# Minibinder edits against an IrrE N-terminal-like protein

The target was an IrrE N-terminal-like domain-containing protein from Cytophagales, possibly a single domain of it. Its site combined exposed strand edges, a hydrophobic patch bordered by acidic residues, and a cluster of histidines and glutamates.

Target sequence: MNRKRQKQIEELATQVLMETGCYRTPVDVNLIAAKKGVNISPYDFGEDVTGVLILEGDKATIGVNKNNNNNDQRRRFTIAHELGHFILQHQRSGVFVDTPTQYFTILYRDSKSSTGEHLQEREANAFAAALLMPEKLVMNYLNNTKFDFKKDDIIQLLAKEFDVNPQAMSFRLSNLGLVW

Starting binder, 63 residues: MKKYTEKELEKLIEEIGKYAAKVIDNKEAFQEAIKILAKLAKQLAKLKGYKKPEFNIIVQKPN

This is the structural model for those sequences.
């Protein structure tokens, strides 16, 4: 994913936060979904499905797998990830010709393929990170916090403030160039 | 249990995916179709050498 596209995704996530009135910690992904006309509904998809985005014209439903619903931080990231697919228009919109591949897409998370589906997963992850851990709010927290703490302690404090798992915050800080 | 070739799995995935898109409004049928799709996709991922397959699925309801 090139730097120009990365900036576009950051700006779009900020715009969504501003438009929905959710530009604060922790980010209310449920309210964002509601204001964007996106339903969130529980499904039983078995063990191997992270999430399903169901597109119906201009409306969408995020199917959250019941098997993953016992960790709030993971559920919030899954919701933000699916919102990324919807807002970034990662599925072809409009009229479909009668071919089976036009009705669904399966994205392999652990793929390093250069296919469009792999790039779409990377973009959805970038959107989710930017939405849940907005750069300016992270910087504001760091500027208002004494930096006597060890790196791991800072990650834990930020993860708690933004209601994300520490690994997601660690990756976010690294991607923002804020971790040594 | 029959072992499917990569081409056979791709065809089955296509057919089950088409069915899943048609039954979006039937929650029970949709859930079962997605479960079957995930099992086939897992087998295909194994044949392709992918590790730790987790799937994100995007489904467009037909017009």
């Amino acid at each position: 994913m090139n730097r120009k596209r990365q900036k576009q995704i950051e700006e779009l996530a900020t715009q969504v936060l501003m438009e929905t009135g959710c530009y604060r910690t922790p980010v209310d992904v449920n309210l964002i979904a509601a204001k964007k006309g996106v339903n969130i509904s529980p499904y039983d998809f078995g063990e191997d499905v992270t999430g399903v985005l169901i597109l119906e014209g201009d409306k969408a439903t995020i199917g959250v797998n019941k098997n993953n619903n016992n960790n709030d931080q993971r559920r919030r990231f899954t919701i933000a990830h699916e919102l990324g697919h919807f807002i970034l228009q990662h599925q072809r919109s409009g009229v479909f010709v009668d071919t089976p591949t036009q009705y669904f897409t399966i994205l392999y998370r652990d793929s390093k393929s250069s296919t469009g589906e792999h790039l779409q997963e990377r973009e959805a992850n970038a959107f989710a990170a930017a939405l849940l851990m907005p750069e300016k709010l992270v910087m504001n927290y760091l500027n208002n916090t004494k930096f006597d703490f060890k790196k791991d302690d800072i990650i834990q404090l930020l993860a708690k403030e933004f209601d994300v798992n520490p690994q997601a915050m660690s990756f976010r800080l690294s991607n923002l160039g804020l971790v040594w | 249990m029959k072992k499917y070739t990569e081409k056979e799995l791709e065809k089955l995935i296509e057919e089950i995916g088409k069915y899943a898109a048609k039954v979006i409004d039937n929650k029970e049928a949709f859930q079962e179709a997605i479960k079957i799709l995930a099992k086939l996709a897992k087998q295909l991922a194994k044949l392709k050498g992918y590790k730790k397959p987790e799937f994100n699925i995007i489904v467009q309801k037909p017009n």

The binder's strand, residues 54 to 60, paired with target G51 to L55 on one side and Y103 to R109 on the other. Its second helix lay along target Y43 to V49. All structures and binding changes here came from computer modelling of the interfaces, and none was measured.

## 1. E14R and E54F

Binder E14, in the first helix, rested against target P100, while E54, at the start of the strand, formed salt bridges with target R74 and R109. The mutant was predicted to be tolerated but no better, so the starting design stayed. R14 still met target P100, and F54 kept only a backbone hydrogen bond to target R109. The salt bridges probably contributed little, unless R14 offset their loss.

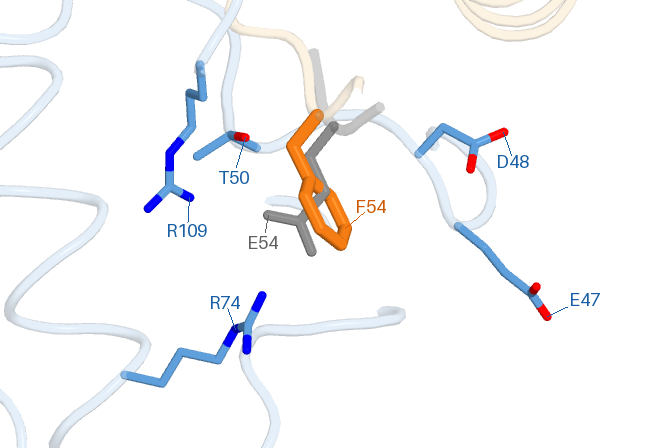
E54F, with the old side chain in gray, the new one in orange, and target residues including T50, R74 and R109 in blue. Each close-up shows one of several predicted models, with close polar atoms joined by dashes; the text goes by what most predictions agree on, which may be fewer bonds.

## 2. I58Y and Q60E

In the strand, I58 touched target L53, L55, H85 and Q91, and Q60 touched target L55 and Y103. Together the edits were predicted to destabilize the complex and were dropped. The binder shifted: Y58 met target L53, R92 and F96, E60 retained only target L55, and the backbone bonds to target T105 and Y103 disappeared. The bulky ring or the new charge may have disturbed strand pairing.

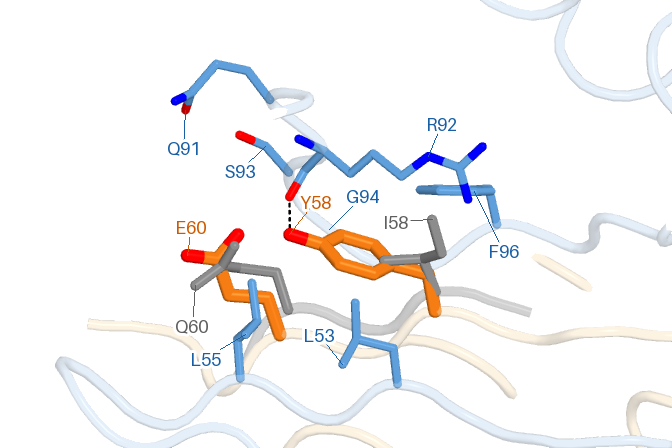
I58Y and Q60E with target L53, L55, Q91, R92 and F96.

## 3. F30Y and K42A

On the second helix, F30 sat among target Y43, F45, V52 and I54, and K42 formed a salt bridge with target D48. This pair was predicted to be severely damaging and was discarded. The binder could not be placed reliably, leaving no contacts to inspect. Burying a hydroxyl in a hydrophobic patch and removing a charge pair were both plausible causes.

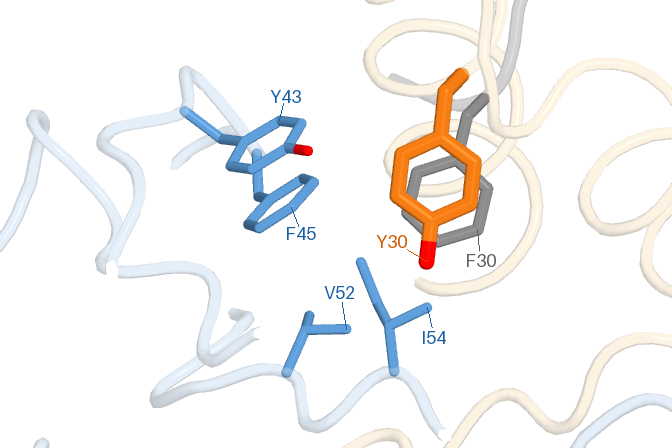
F30Y with target Y43, F45, V52 and I54.

## 4. K18R and I34Y

K18, in the first helix, only grazed target P100 and F104, whereas I34, in the second, pressed against target F45 and V49. The edits were predicted to destabilize the complex greatly, and neither was kept. No dependable binding arrangement emerged. Tyrosine may have been too large for the space at 34, although R18 was not tested separately.

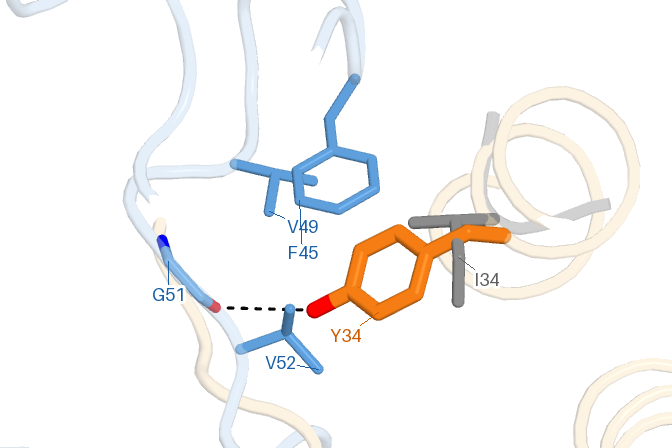
I34Y with target F45, V49, G51 and V52.

## 5. F55I and N56D

Strand residue F55 lay against target D48, I106 and Y108, and N56 hydrogen-bonded to target H81 and E82. This mutant was predicted to stabilize the complex and became the best design so far.

I55 kept contact with target Y108 and a backbone bond to target T50. D56 hydrogen-bonded to target H81 and H85 and took over the salt bridge to target R109 from binder E54. A carboxylate suits such hydrogen-bond donors, which may have outweighed repulsion from nearby target E82 and E121. The credit could not be divided between the edits.

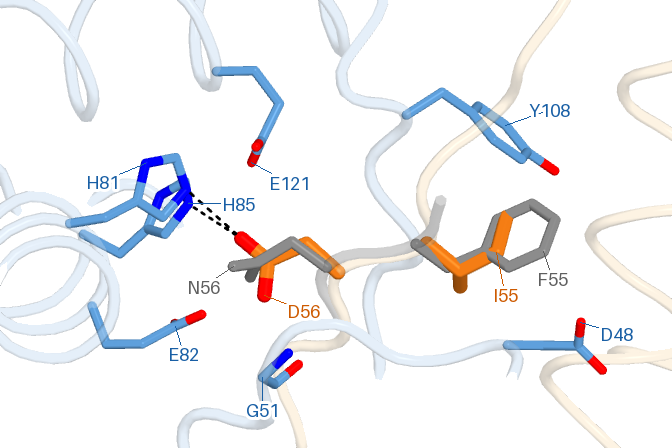
F55I and N56D with target D48, H81, E82, H85, Y108 and E121.

## 6. E14S and K61L

E14 now only brushed target T101 and F104, while K61, just beyond the strand, formed a salt bridge with target E56. The combination was predicted to be damaging and was set aside. S14 had no lasting contact, and L61 still touched target E56 but could not balance its charge. Losing that salt bridge was a likely cost.

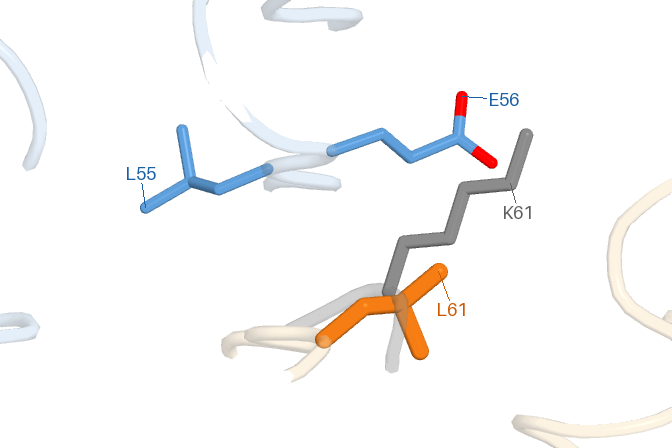
K61L with target L55 and E56.

## 7. F30I and I58L

Binder F30 contacted target Y43, F45 and I54, and binder I58 contacted target L53, L55, H85 and L107. The mutant was predicted to destabilize the complex strongly and was rejected. I30 lost both aromatic partners, while L58 lost target H85, L107 and the backbone bond to target T105. Both side chains remained hydrophobic, suggesting that shape mattered at one or both positions.

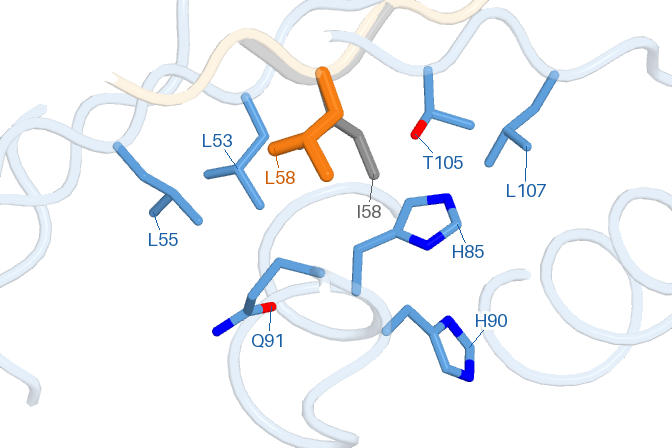
I58L with target L53, L55, H85, T105 and L107.

## 8. K27Y and K35R

In the second helix, K27 touched target Y43 and hydrogen-bonded to the backbone of target P42, while K35 formed a salt bridge with target D44. The predicted effect was neutral, leaving the best design so far unchanged. Y27 and R35 reproduced those interactions, probably because tyrosine can also donate a hydrogen bond and arginine preserves the positive charge.

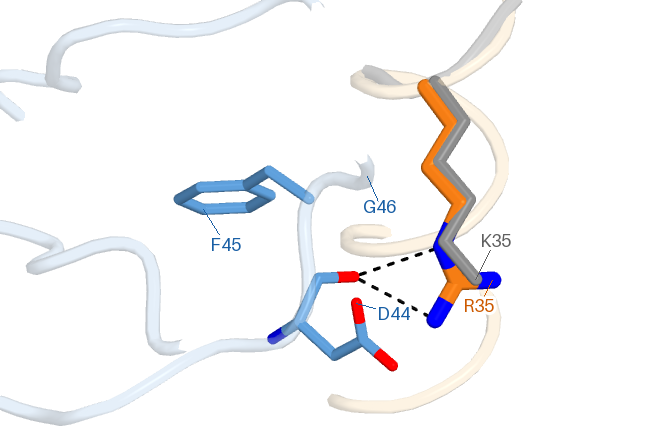
K35R with target D44, F45 and G46.

## 9. E14V and A38I

E14 lay at the fringe, near target T101 and F104, and A38, in the second helix, fitted against target D48 and V49. These edits were predicted to be highly damaging and were not retained. V14 skimmed target F104, I38 touched only target V49, and binder K35 lost target G46. A branched side chain at 38 may have crowded the target loop, but the modest contact changes did not explain so large an effect.

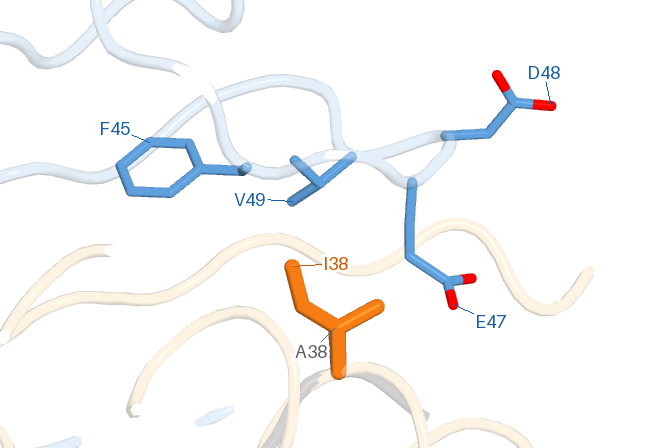
A38I with target F45, E47, D48 and V49.

## 10. I55M and Q60V

Along the strand, I55 leaned on target Y108, and Q60 on target L55 and Y103. Predicted to be tolerated without a gain, the mutant was not adopted. M55 added target I106 and a backbone bond to target D48, and V60 kept its predecessor's partners. Losses elsewhere, including binder Y50's hydrogen bond to target H118, may have cancelled the additions.

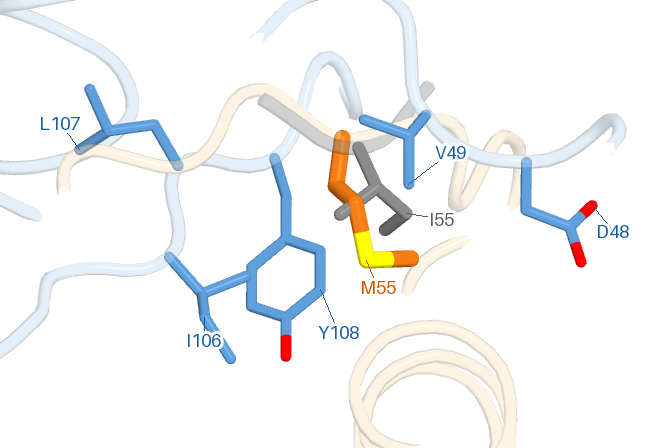
I55M with target D48, I106 and Y108.

## 11. A38Y and K51H

Binder A38 sat against target D48 and V49, and K51, in the loop before the strand, scarcely reached target D110. The pair was predicted to destabilize the complex and was dropped. Y38 hydrogen-bonded to the backbone of target D48, and H51 engaged target D110 and K112. However, binder K35 lost its salt bridge to target D44, and binder K42 no longer packed against target D48. As in mutant 9, bulk at 38 may have unsettled the neighboring helix contacts.

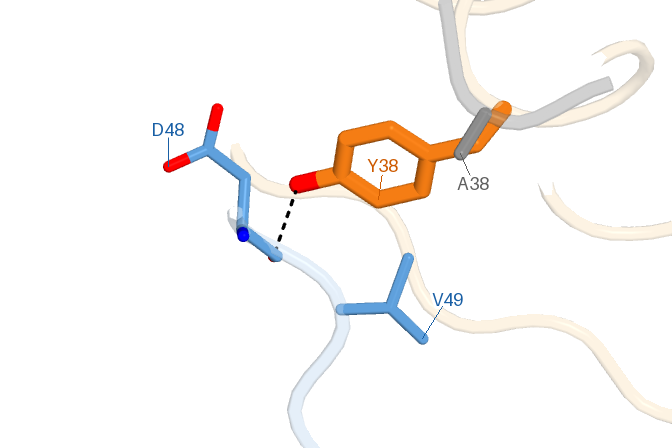
A38Y with target D48 and V49.

## 12. I13L and E54N

I13, in the first helix, touched target F104, and E54 lay against target R109, sharing a backbone bond with it. The edits were predicted to leave stability about the same and were not carried forward. The pose nevertheless shifted, with L13 meeting target I106 and N54 pairing with the backbone of target D98. The two arrangements seemed to offer comparable interactions.

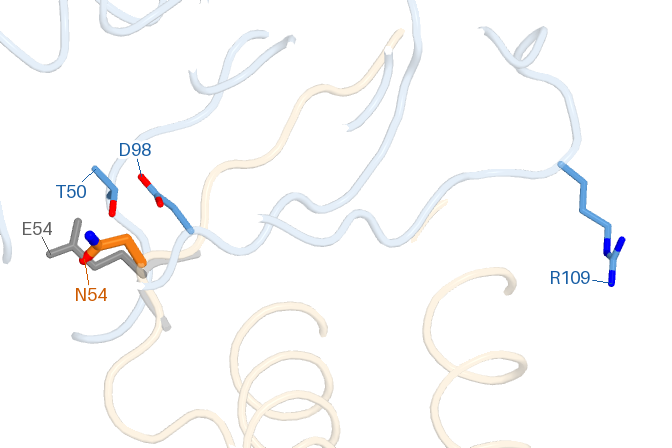
E54N with target T50, D98 and R109.

## 13. I57Q and I58T

At mid-strand, I57 made backbone bonds to target G51 and L53, and I58 nestled among target L53, L55, H85 and L107. This mutant was predicted to be very damaging and was discarded. The binder took a different pose, with Q57 just reaching target N125 and T58 grazing target F77 and N125. Polar side chains can coexist with strand pairing, so the change suggested that hydrophobic packing had held the strand in place.

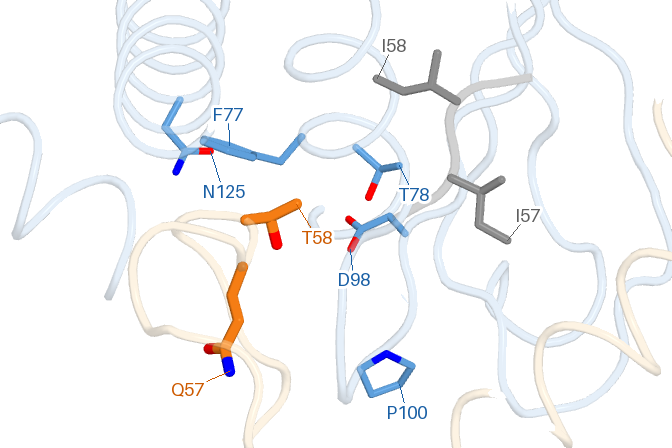
I57Q and I58T, with the old binder laid onto the new pose, near target F77, T78 and N125.

## 14. E54Q and Q60V

At the strand's ends, E54 paired with the backbone of target R109, and Q60 touched target L55 and paired with target Y103. The combination was predicted to be advantageous and became the best design so far.

In a shifted pose, Q54 touched target T50 and paired with target D98, while V60 met target L55 and R92 and bonded through its backbone to target S93. Binder I13 and L37 gained target V95, so better hydrophobic packing may have helped. Yet mutant 10 also contained V60, and mutant 12 showed a similar shift, both without predicted benefit. The gain could have come from Q54 or from the combination.

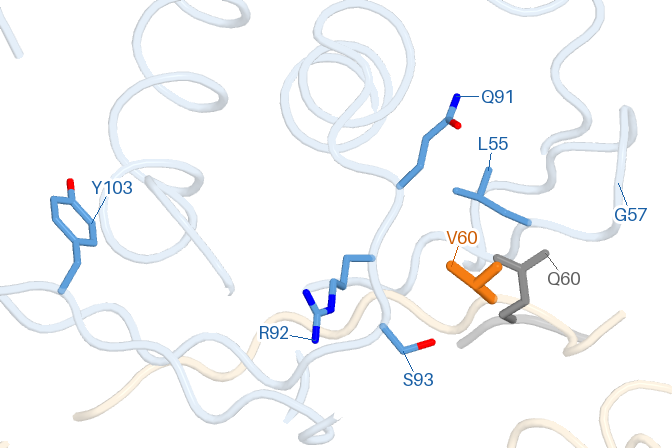
Q60V with target L55, R92, S93 and Y103.

## 15. K27L and Y50F

Binder K27 touched target Y43 and bonded to the backbone of target P42. Binder Y50, in the loop, now lay against target T99, Q102 and F104, hydrogen-bonding to Q102. The edits were predicted to be tolerated, with no gain, and were not kept. L27 and F50 preserved the packing but lost both hydrogen bonds, which therefore appeared dispensable.

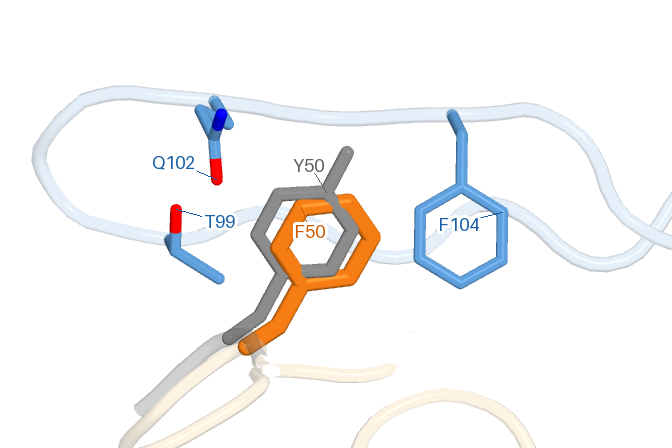
Y50F with target T99, Q102 and F104.

## The resulting design

The overall best was mutant 14, which carried E54Q, F55I, N56D and Q60V and was predicted to form a far more stable complex than the starting binder.

Final sequence: MKKYTEKELEKLIEEIGKYAAKVIDNKEAFQEAIKILAKLAKQLAKLKGYKKPQIDIIVVKPN

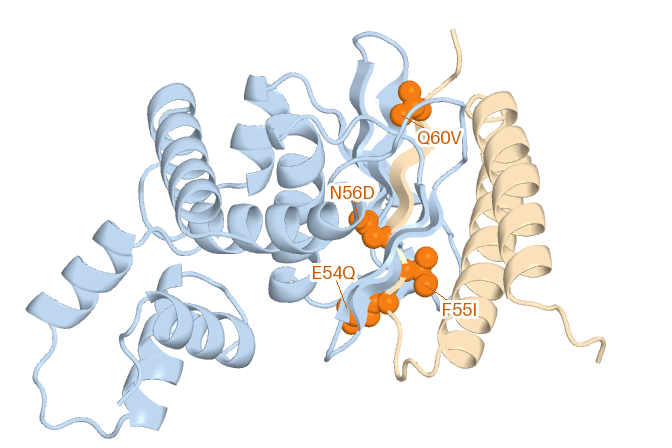
The whole final complex, with the target in pale blue, the binder in pale orange, and side chains that differ from the start as orange spheres.

## What the predictions favored

The predictions favored a binder strand paired on both sides, in the final design with target D48 to L55 and S93 to D98. Its center carried hydrophobic I57 and I58, beside D56 facing target H81 and H85. Isoleucine or methionine suited binder position 55, and uncharged Q54 and V60 worked together at the ends.

On the binder's second helix, the favored pattern was aromatic F30 and aliphatic I34 over the patch around target F45, with small A38 against the target loop. Positive side chains at binder 35, 42 and 61 faced target D44, D48 and E56, respectively. Binder positions 27 and 50 accepted substitutes that preserved packing.

Because edits came in pairs, the warnings for single positions remained inferences. The predictions argued against extra bulk at binder 34 or 38, replacing F30 or I58 even with similar residues, removing the positive charges at 42 or 61, and making positions 57 and 58 polar.